# Reading a nanobody interface on a CTAG/Pcc1 family protein

The target is a CTAG/Pcc1 family protein from the fungal family Mycenaceae. Its binding site is mostly helical and mixes hydrophobic, polar and charged side chains.

Target sequence: MSSDPDWHTITIRIPFASAKHALIAMQAIQVDAELQPHAVKRTLSVEEDVLIATFDTLTVRLARLTVNSFLENVDLVVRTLQEFGPQADHRPS

Starting nanobody: QLQLVESGGGLVQAGGSMRLSCAASRNIANLVMGWHRQAPGKQRELVAKIFADLTKYADSVKGRFTISRDNTKNTVYLQMNSLKVEDTAVYYCAAEKISTGQEYWGQGTQVTVSS

Computed backbone of the complex, before any changes:
């Protein structure tokens, strides 16, 4: 259980402009594999327009590194979404 | 490694239409896909890009060009209508992995619009 007292748990909530944007962000970030899956457990979910990330790590150092990497990825996704701007008409082909 | 191969370019009369295709060697569903162009003596410029169901176009092509994609075929399209001589350029397919910023480029396809 990653909630064992010896593990470090951090939860981060990132609001997006819409539930659609939060889901796009989750999908983009989830596709890239974790480099250290045995020492870090990351769970991503979306509630309404909020992306929720929970990190369970063996050390505080791993928590800081993993959270920083995640926040860098979120920044890239947010900047990308902003480049498309408001989309009044979303027509898939 | 992702490979991108453009096709569909060639010679077309002004006012005509042409469709470019970009075949990807891997799944493109979670990538930003786009078309750029470079005319002789000019800098490469964005023409259109697509991410999920979001699209963006250069002002010079709005209303004339349409980007679309078929994720089941790992293919991105650029439908070019009402072509002008100034649309003459080498057109490049590009992909960007959002989480890393890694970019991938095709070899390009020539589009020539004659008057």
């Amino acid at each position: 259980m990653s909630s064992d007292p010896d593990w470090h748990t951090i939860t981060i909530r990132i609001p997006f402009a819409s539930a659609k944007h939060a889901l796009i962000a989750m999908q983009a970030i989830q596709v890239d594999a974790e480099l250290q899956p045995h020492a870090v457990k990351r769970t991503l979910s979306v509630e309404e327009d909020v992306l929720i990330a929970t990190f369970d790590t063996l050390t505080v150092r791993l928590a800081r590194l993993t959270v920083n990497s995640f926040l860098e990825n979120v920044d890239l996704v947010v900047r990308t979404l902003q480049e498309f701007g408001p989309q009044a008409d979303h027509r898939p082909s | 490694q992702l490979q991108l191969v453009e096709s569909g370019g060639g010679l077309v009369q002004a006012g005509g239409s042409m469709r470019l295709s970009c075949a990807a060697s891997r799944n493109i569903a979670n990538l930003v896909m786009g078309w750029h162009r470079q005319a002789p003596g000019k800098q490469r410029e964005l023409v259109a890009k697509i991410f999920a169901d979001l699209t963006k176009y250069a002002d010079s092509v709005k209303g004339r060009f349409t980007i679309s994609r078929d994720n089941t075929k790992n293919t991105v399209y650029l439908q070019m209508n009402s072509l002008k001589v100034e649309d003459t350029a080498v057109y490049y397919c590009a992909a960007e992995k959002i989480s890393t910023g890694q970019e991938y480029w095709g070899q390009g396809t020539q589009v020539t619009v004659s008057s």

Every structure and outcome here comes from a model's prediction, not from an experiment. Residues are numbered sequentially along each chain, without an antibody numbering scheme. Substitutions are always in the binder, and each step is compared with the current lead, initially the starting nanobody.

## CDR1 and the CDR2 face

Q: Is Asn30→Tyr + Lys56→Tyr an improvement over the current lead?

A: No, predicted binding is on par. In CDR1, Tyr30 rests against the target's Gln27 and Val31, which asparagine only grazes. In CDR2, Tyr56 keeps contact with target Phe84 but loses lysine's hydrogen bond to the Glu83 backbone. Gain and loss may cancel, and neither substitution is kept.

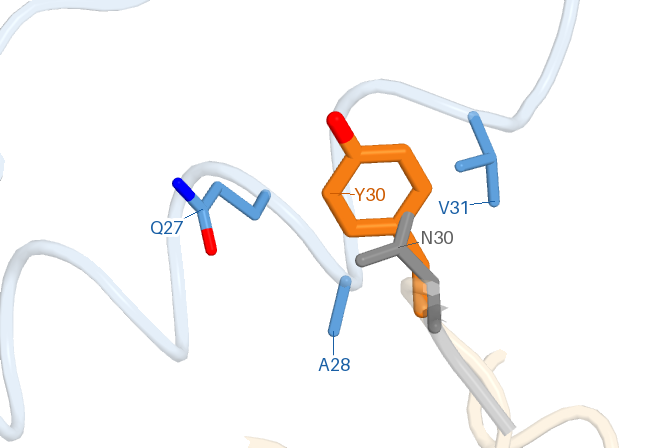
Asn30→Tyr beside Gln27, Ala28 and Val31, with the old side chain gray, the new one orange and target residues blue. Here and below, any dashes link polar atoms that lie close in one sampled model; the text counts only contacts that most of the models share.

Q: Is Ile50→Arg + Phe51→Asn bad news for binding?

A: Yes, the prediction is far worse. Phe51 lies on a largely hydrophobic target patch of Ile24, Thr80, Leu81 and Phe84, while Ile50 only brushes Phe84. The variant cannot be placed reliably. Losing the nonpolar cover on that patch is a plausible cause, though the arginine may contribute.

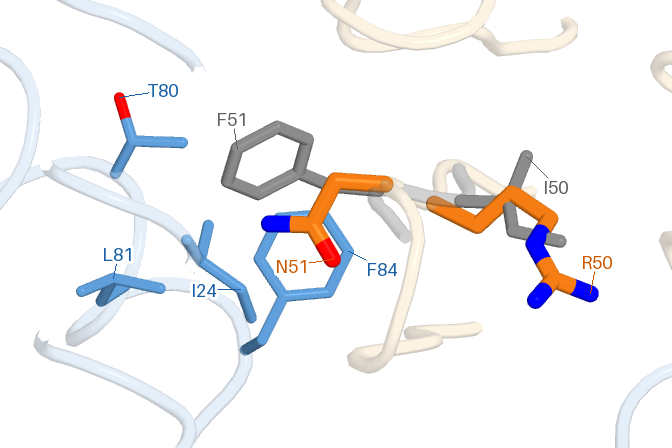
Ile50→Arg + Phe51→Asn laid onto the earlier design's pose, near target Ile24, Thr80, Leu81 and Phe84.

Q: Does Lys49→Arg reduce the binder's hold on the target?

A: No, the modelled hold is about the same. Arginine preserves the salt bridge to target Glu83 and the contact with Phe84, and both it and binder Lys56 now lean against Glu83. Either positive side chain seems to serve, and the lead keeps lysine.

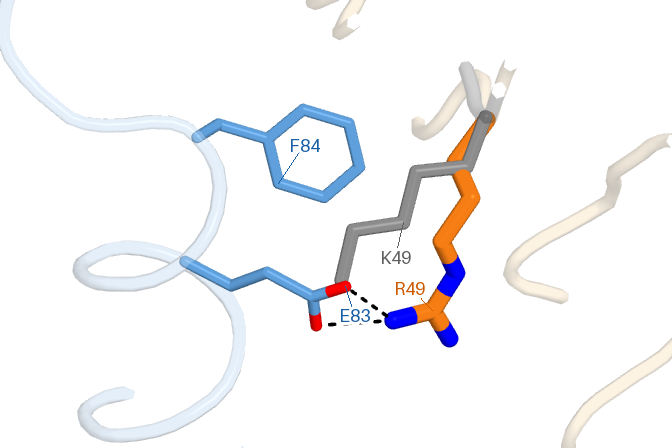
Lys49→Arg beside target Glu83 and Phe84.

Q: After Thr55→Ser + Lys56→Arg, does binding go down?

A: No, it is predicted to stay level. Arg56 copies lysine's contacts with the target's Glu83 backbone and Phe84. The pose shifts and position 55 loses its backbone hydrogen bond to target Gln87, which suggests that bond is dispensable. The lead is unchanged.

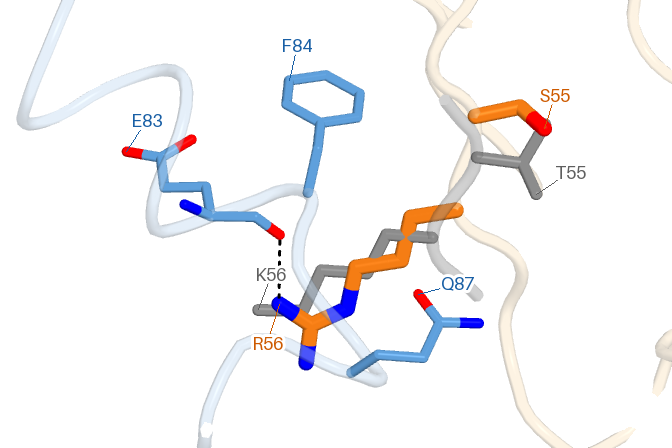
Thr55→Ser + Lys56→Arg with target Glu83, Phe84 and Gln87.

Q: Does Leu54→Asn improve on the current lead?

A: No, predicted binding is worse. Leucine sits against target Phe84 and Gln87, whereas the asparagine variant has no dependable pose. The side chains are similar in size, so the likely problem is a polar amide where the aromatic ring favors a hydrophobic neighbor.

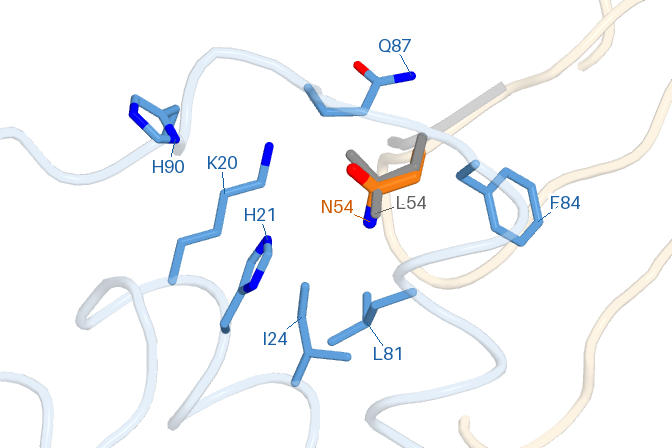
Leu54→Asn among target residues including Ile24, Leu81, Phe84 and Gln87.

## Across CDR2 and CDR3

Q: Is Lys56→Val + Ser99→Asn bad news for the binder?

A: No, the prediction is neither good nor bad, and the pair is set aside. Val56 still meets target Phe84 but gives up the hydrogen bond to the Glu83 backbone. In CDR3, Asn99 loses serine's hydrogen bond to target Asp32 and only skims Asn73 and Leu76. Neither bond appears essential in this design.

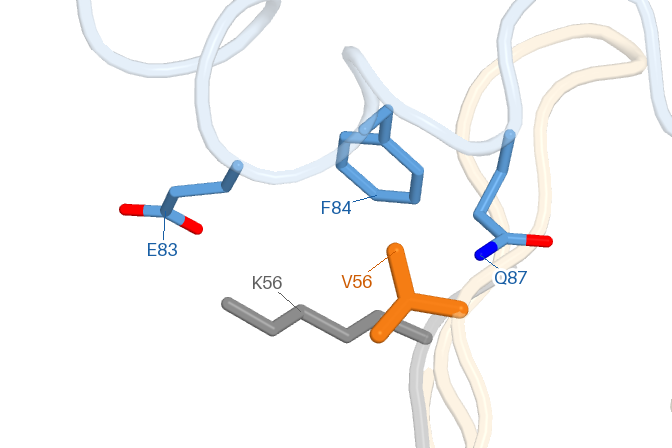
Lys56→Val near target Glu83, Phe84 and Gln87.

Q: Does Ala52→Arg loosen the hold on the target?

A: No, the computed hold is essentially unaffected. Arginine retains alanine's contact with target Ile24 and adds a hydrogen bond to Gln27. That bond may only repay the cost of ordering a long, flexible side chain. Alanine stays.

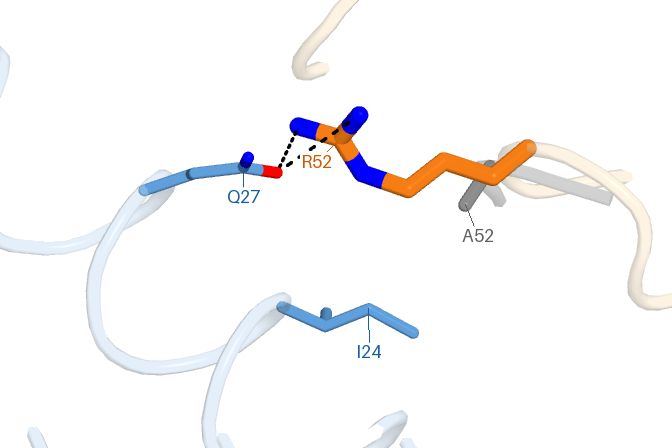
Ala52→Arg beside target Ile24 and Gln27.

Q: After Phe51→Leu, does binding drop?

A: No, predicted binding goes up instead, and this variant becomes the current lead. Leucine keeps target Ile24 and Phe84 but no longer reaches Thr80 or Leu81. Elsewhere, binder Asn30 settles against target Gln27, and binder Ile98 against target Ala28. A smaller hydrophobic residue may let the neighboring loops seat better.

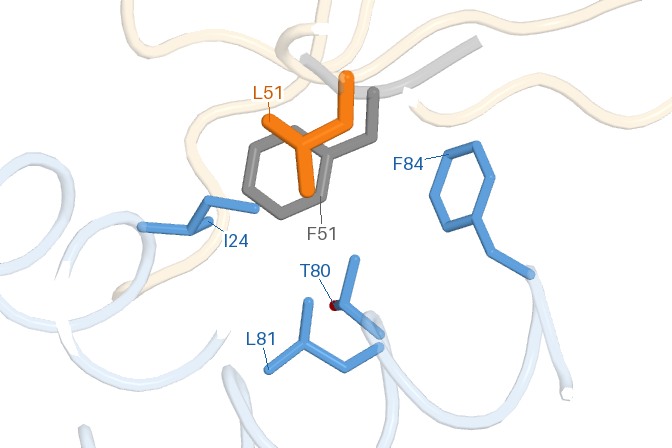
Phe51→Leu with target Ile24, Thr80, Leu81 and Phe84.

Q: Is Tyr57→Gln an improvement?

A: No, it is computed to be on par and is not kept. Neither side chain touches the target consistently, which probably explains the tolerance. Binder Ile98 trades target Ala28 for Leu76 without evident effect.

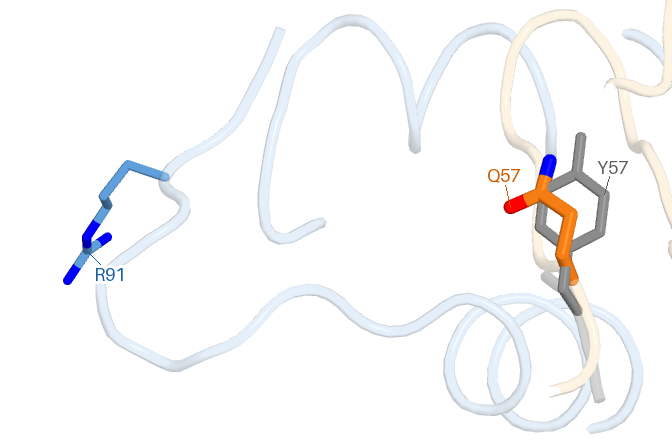
Tyr57→Gln shown with target Arg91.

Q: Does Leu54→Lys + Thr55→Ile spell trouble for binding?

A: Yes, predicted binding is far worse, and no reliable pose emerges. In the current lead, Leu54 touches target Ile24 and Phe84, while Thr55 hardly reaches Phe84. A charge at that nonpolar spot is the likelier culprit, given the result with Asn54, but the two substitutions are not separated.

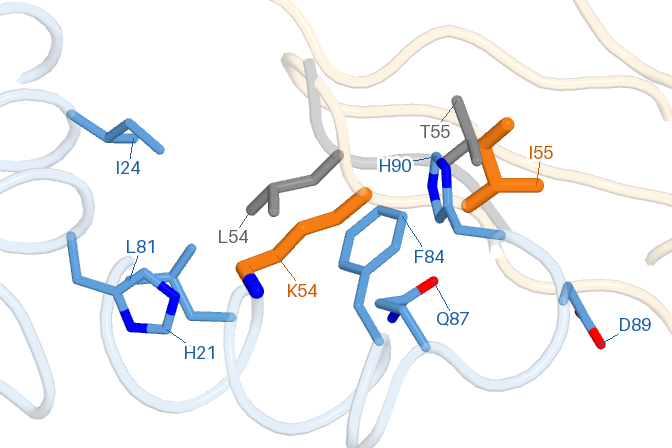
Leu54→Lys + Thr55→Ile among target residues including His21, Ile24, Leu81 and Phe84.

Q: Does Ile98→Thr weaken the binder's hold?

A: No, the expected hold is much the same. Isoleucine presses against target Ala28, Val77 and Thr80, while threonine makes only glancing contact with these and Leu76. Bulk here seems to contribute little, although the lead retains isoleucine at this step.

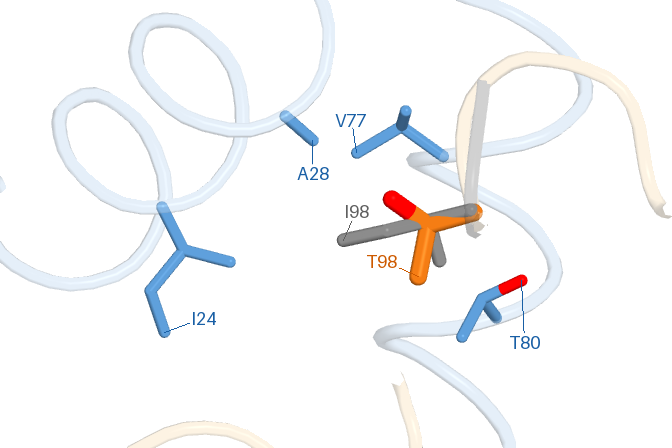
Ile98→Thr near target Ile24, Ala28, Val77 and Thr80.

Q: After Leu51→Asn, does binding go down?

A: Yes, predicted binding falls sharply. Leucine covers target Ile24 and Phe84, and with asparagine the binder has no trustworthy placement. Because this substitution comes alone, it supports the inference that position 51 needs a hydrophobic side chain.

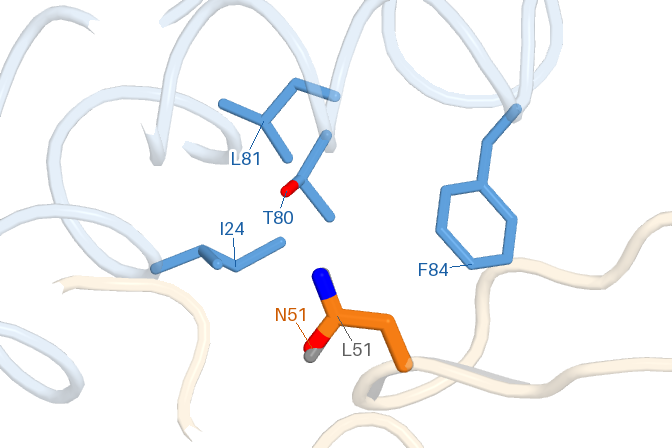
Leu51→Asn with target Ile24, Thr80, Leu81 and Phe84.

Q: Is Leu54→Met + Ile98→Ala an improvement over the current lead?

A: Yes, it is a predicted improvement, and both substitutions are carried forward. Met54 stays on target Phe84 and exchanges Ile24 for Lys20. Ala98 keeps only target Thr80, while neighboring Ser99 gains a hydrogen bond to the backbone of target Ala28. Trimming position 98 may let CDR3 approach more closely, but neither substitution can take the credit alone.

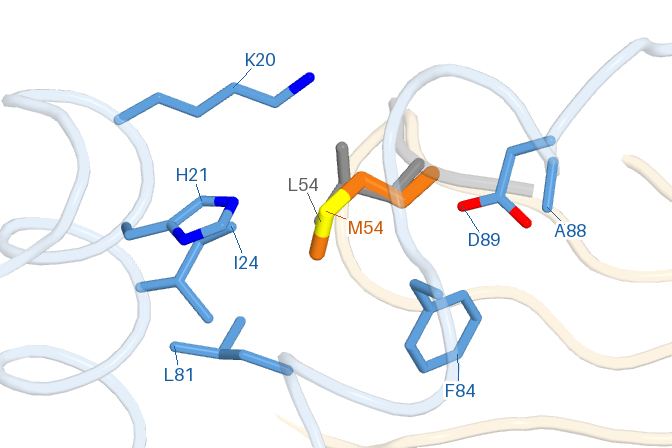
Leu54→Met among target residues including Lys20, Ile24 and Phe84.

## CDR3 near the target's Asp32

Q: Is Ser99→Phe bad news for binding?

A: Yes, the prediction is far worse. Serine hydrogen-bonds to the target's Asp32 and Ala28 backbone while nestling against Ile29 and Asn73. Phenylalanine touches all of these and Leu76 but makes neither bond, and binder Met54 loses target Lys20. The ring probably crowds the site and covers polar groups without offering them a partner.

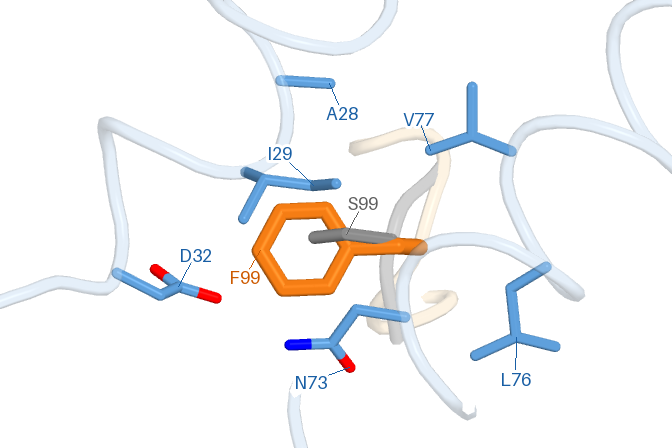
Ser99→Phe with target Ala28, Ile29, Asp32, Asn73, Leu76 and Val77.

Q: Does Ala52→Gly + Ser99→Leu reduce the hold on the target?

A: Yes, the modelled hold is greatly reduced. Gly52 loses alanine's contact with target Ile24. Leu99 still meets target Ile29 and Asn73 but forfeits serine's hydrogen bonds. A salt bridge from binder Lys97 to target Asp32 also disappears, though binder Met54 gains target Leu81. Since polar Asn99 is tolerated in an earlier design, hydrophobic bulk may be the problem, but glycine could share the blame.

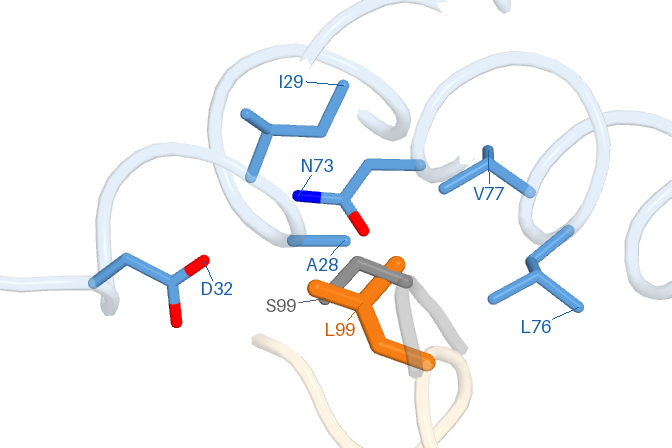
Ser99→Leu among target residues including Ala28, Ile29, Asp32 and Asn73.

## Along the helix bearing the target's Glu83 and Phe84

Q: After Met54→Lys + Thr55→Tyr, does binding decline?

A: Yes, it is predicted to decline. Lys54 keeps target Phe84 and touches His21 in place of Lys20. Like threonine, Tyr55 only skirts the target, now near Phe84, Ala88, His90 and Arg91. Added contacts from binder Asp53 to target Lys20 and binder Ser99 to target Ala28 do not compensate. The result again fits a hydrophobic preference at position 54, although tyrosine's share is unknown.

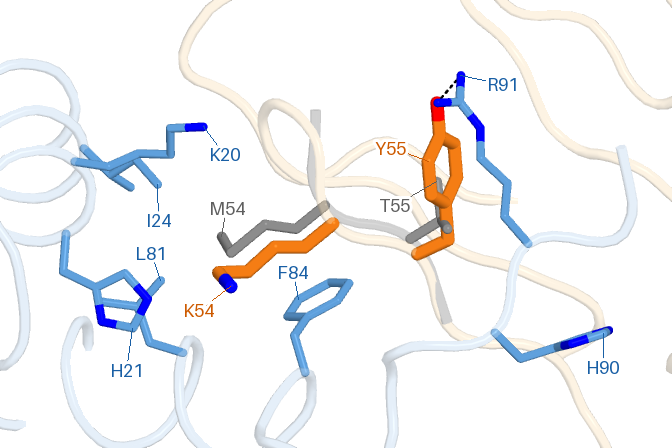
Met54→Lys + Thr55→Tyr among target residues including Lys20, His21, Phe84 and His90.

Q: Does Met54→Leu + Gly101→Arg improve on the current lead?

A: Yes, predicted binding improves, and both substitutions are kept. Leu54 returns from target Lys20 to Ile24 while holding Phe84. Where glycine scarcely reaches target Leu76, Arg101 lies along it, hydrogen-bonds to Thr80 and forms a salt bridge with Glu83. Binder Ser99 loses its bond to the target's Ala28 backbone. Arginine's long stem and charged tip plausibly suit this stretch of helix, but it is not tested alone.

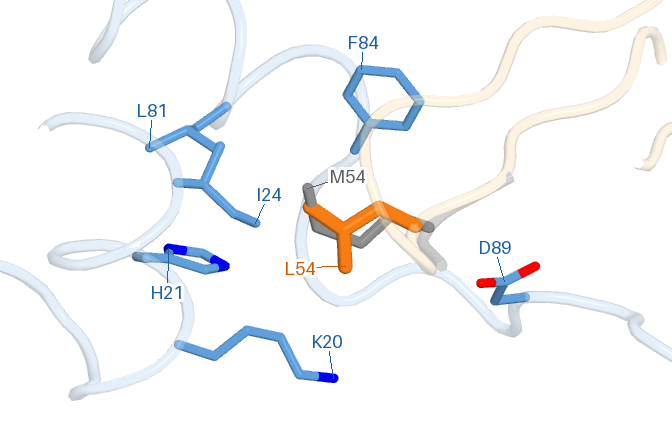
Met54→Leu among target residues including Lys20, Ile24, Leu81 and Phe84.

## The whole interface

The best design overall carries Phe51→Leu + Ile98→Ala + Gly101→Arg, with position 54 back at its original leucine. Its predicted binding is far better than that of the starting nanobody, and its interface is modelled with confidence.

Final sequence: QLQLVESGGGLVQAGGSMRLSCAASRNIANLVMGWHRQAPGKQRELVAKILADLTKYADSVKGRFTISRDNTKNTVYLQMNSLKVEDTAVYYCAAEKASTRQEYWGQGTQVTVSS

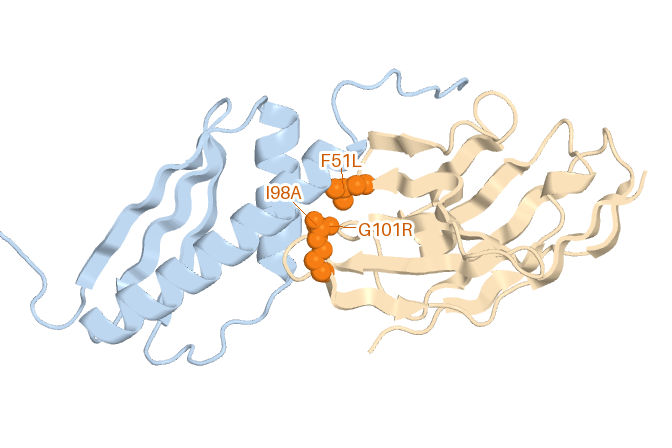
The final complex, with the target pale blue, the binder pale orange and side chains that differ from the start as orange spheres.

## What this target wants from a binder

The predictions favor hydrophobic CDR2 side chains against the target's Ile24 and Phe84: leucine in preference to phenylalanine at position 51, and leucine or methionine at 54. Complementary charges border this patch, with binder Asp53 meeting target Lys20, and binder Lys49 and Arg101 meeting target Glu83. Arginine also serves at 49.

In CDR3, the favored combination is a small Ala98 against target Thr80, a small polar Ser99 beside target Asp32, and a long Arg101 reaching across target Leu76 and Thr80. Binder positions 52, 56 and 57 appear more permissive, and extra contacts do not by themselves mean better predicted binding.

The predictions argue against asparagine at 51 or 54 and phenylalanine at 99. Lysine at 54 and leucine at 99 also look best avoided, though each appears only alongside another substitution.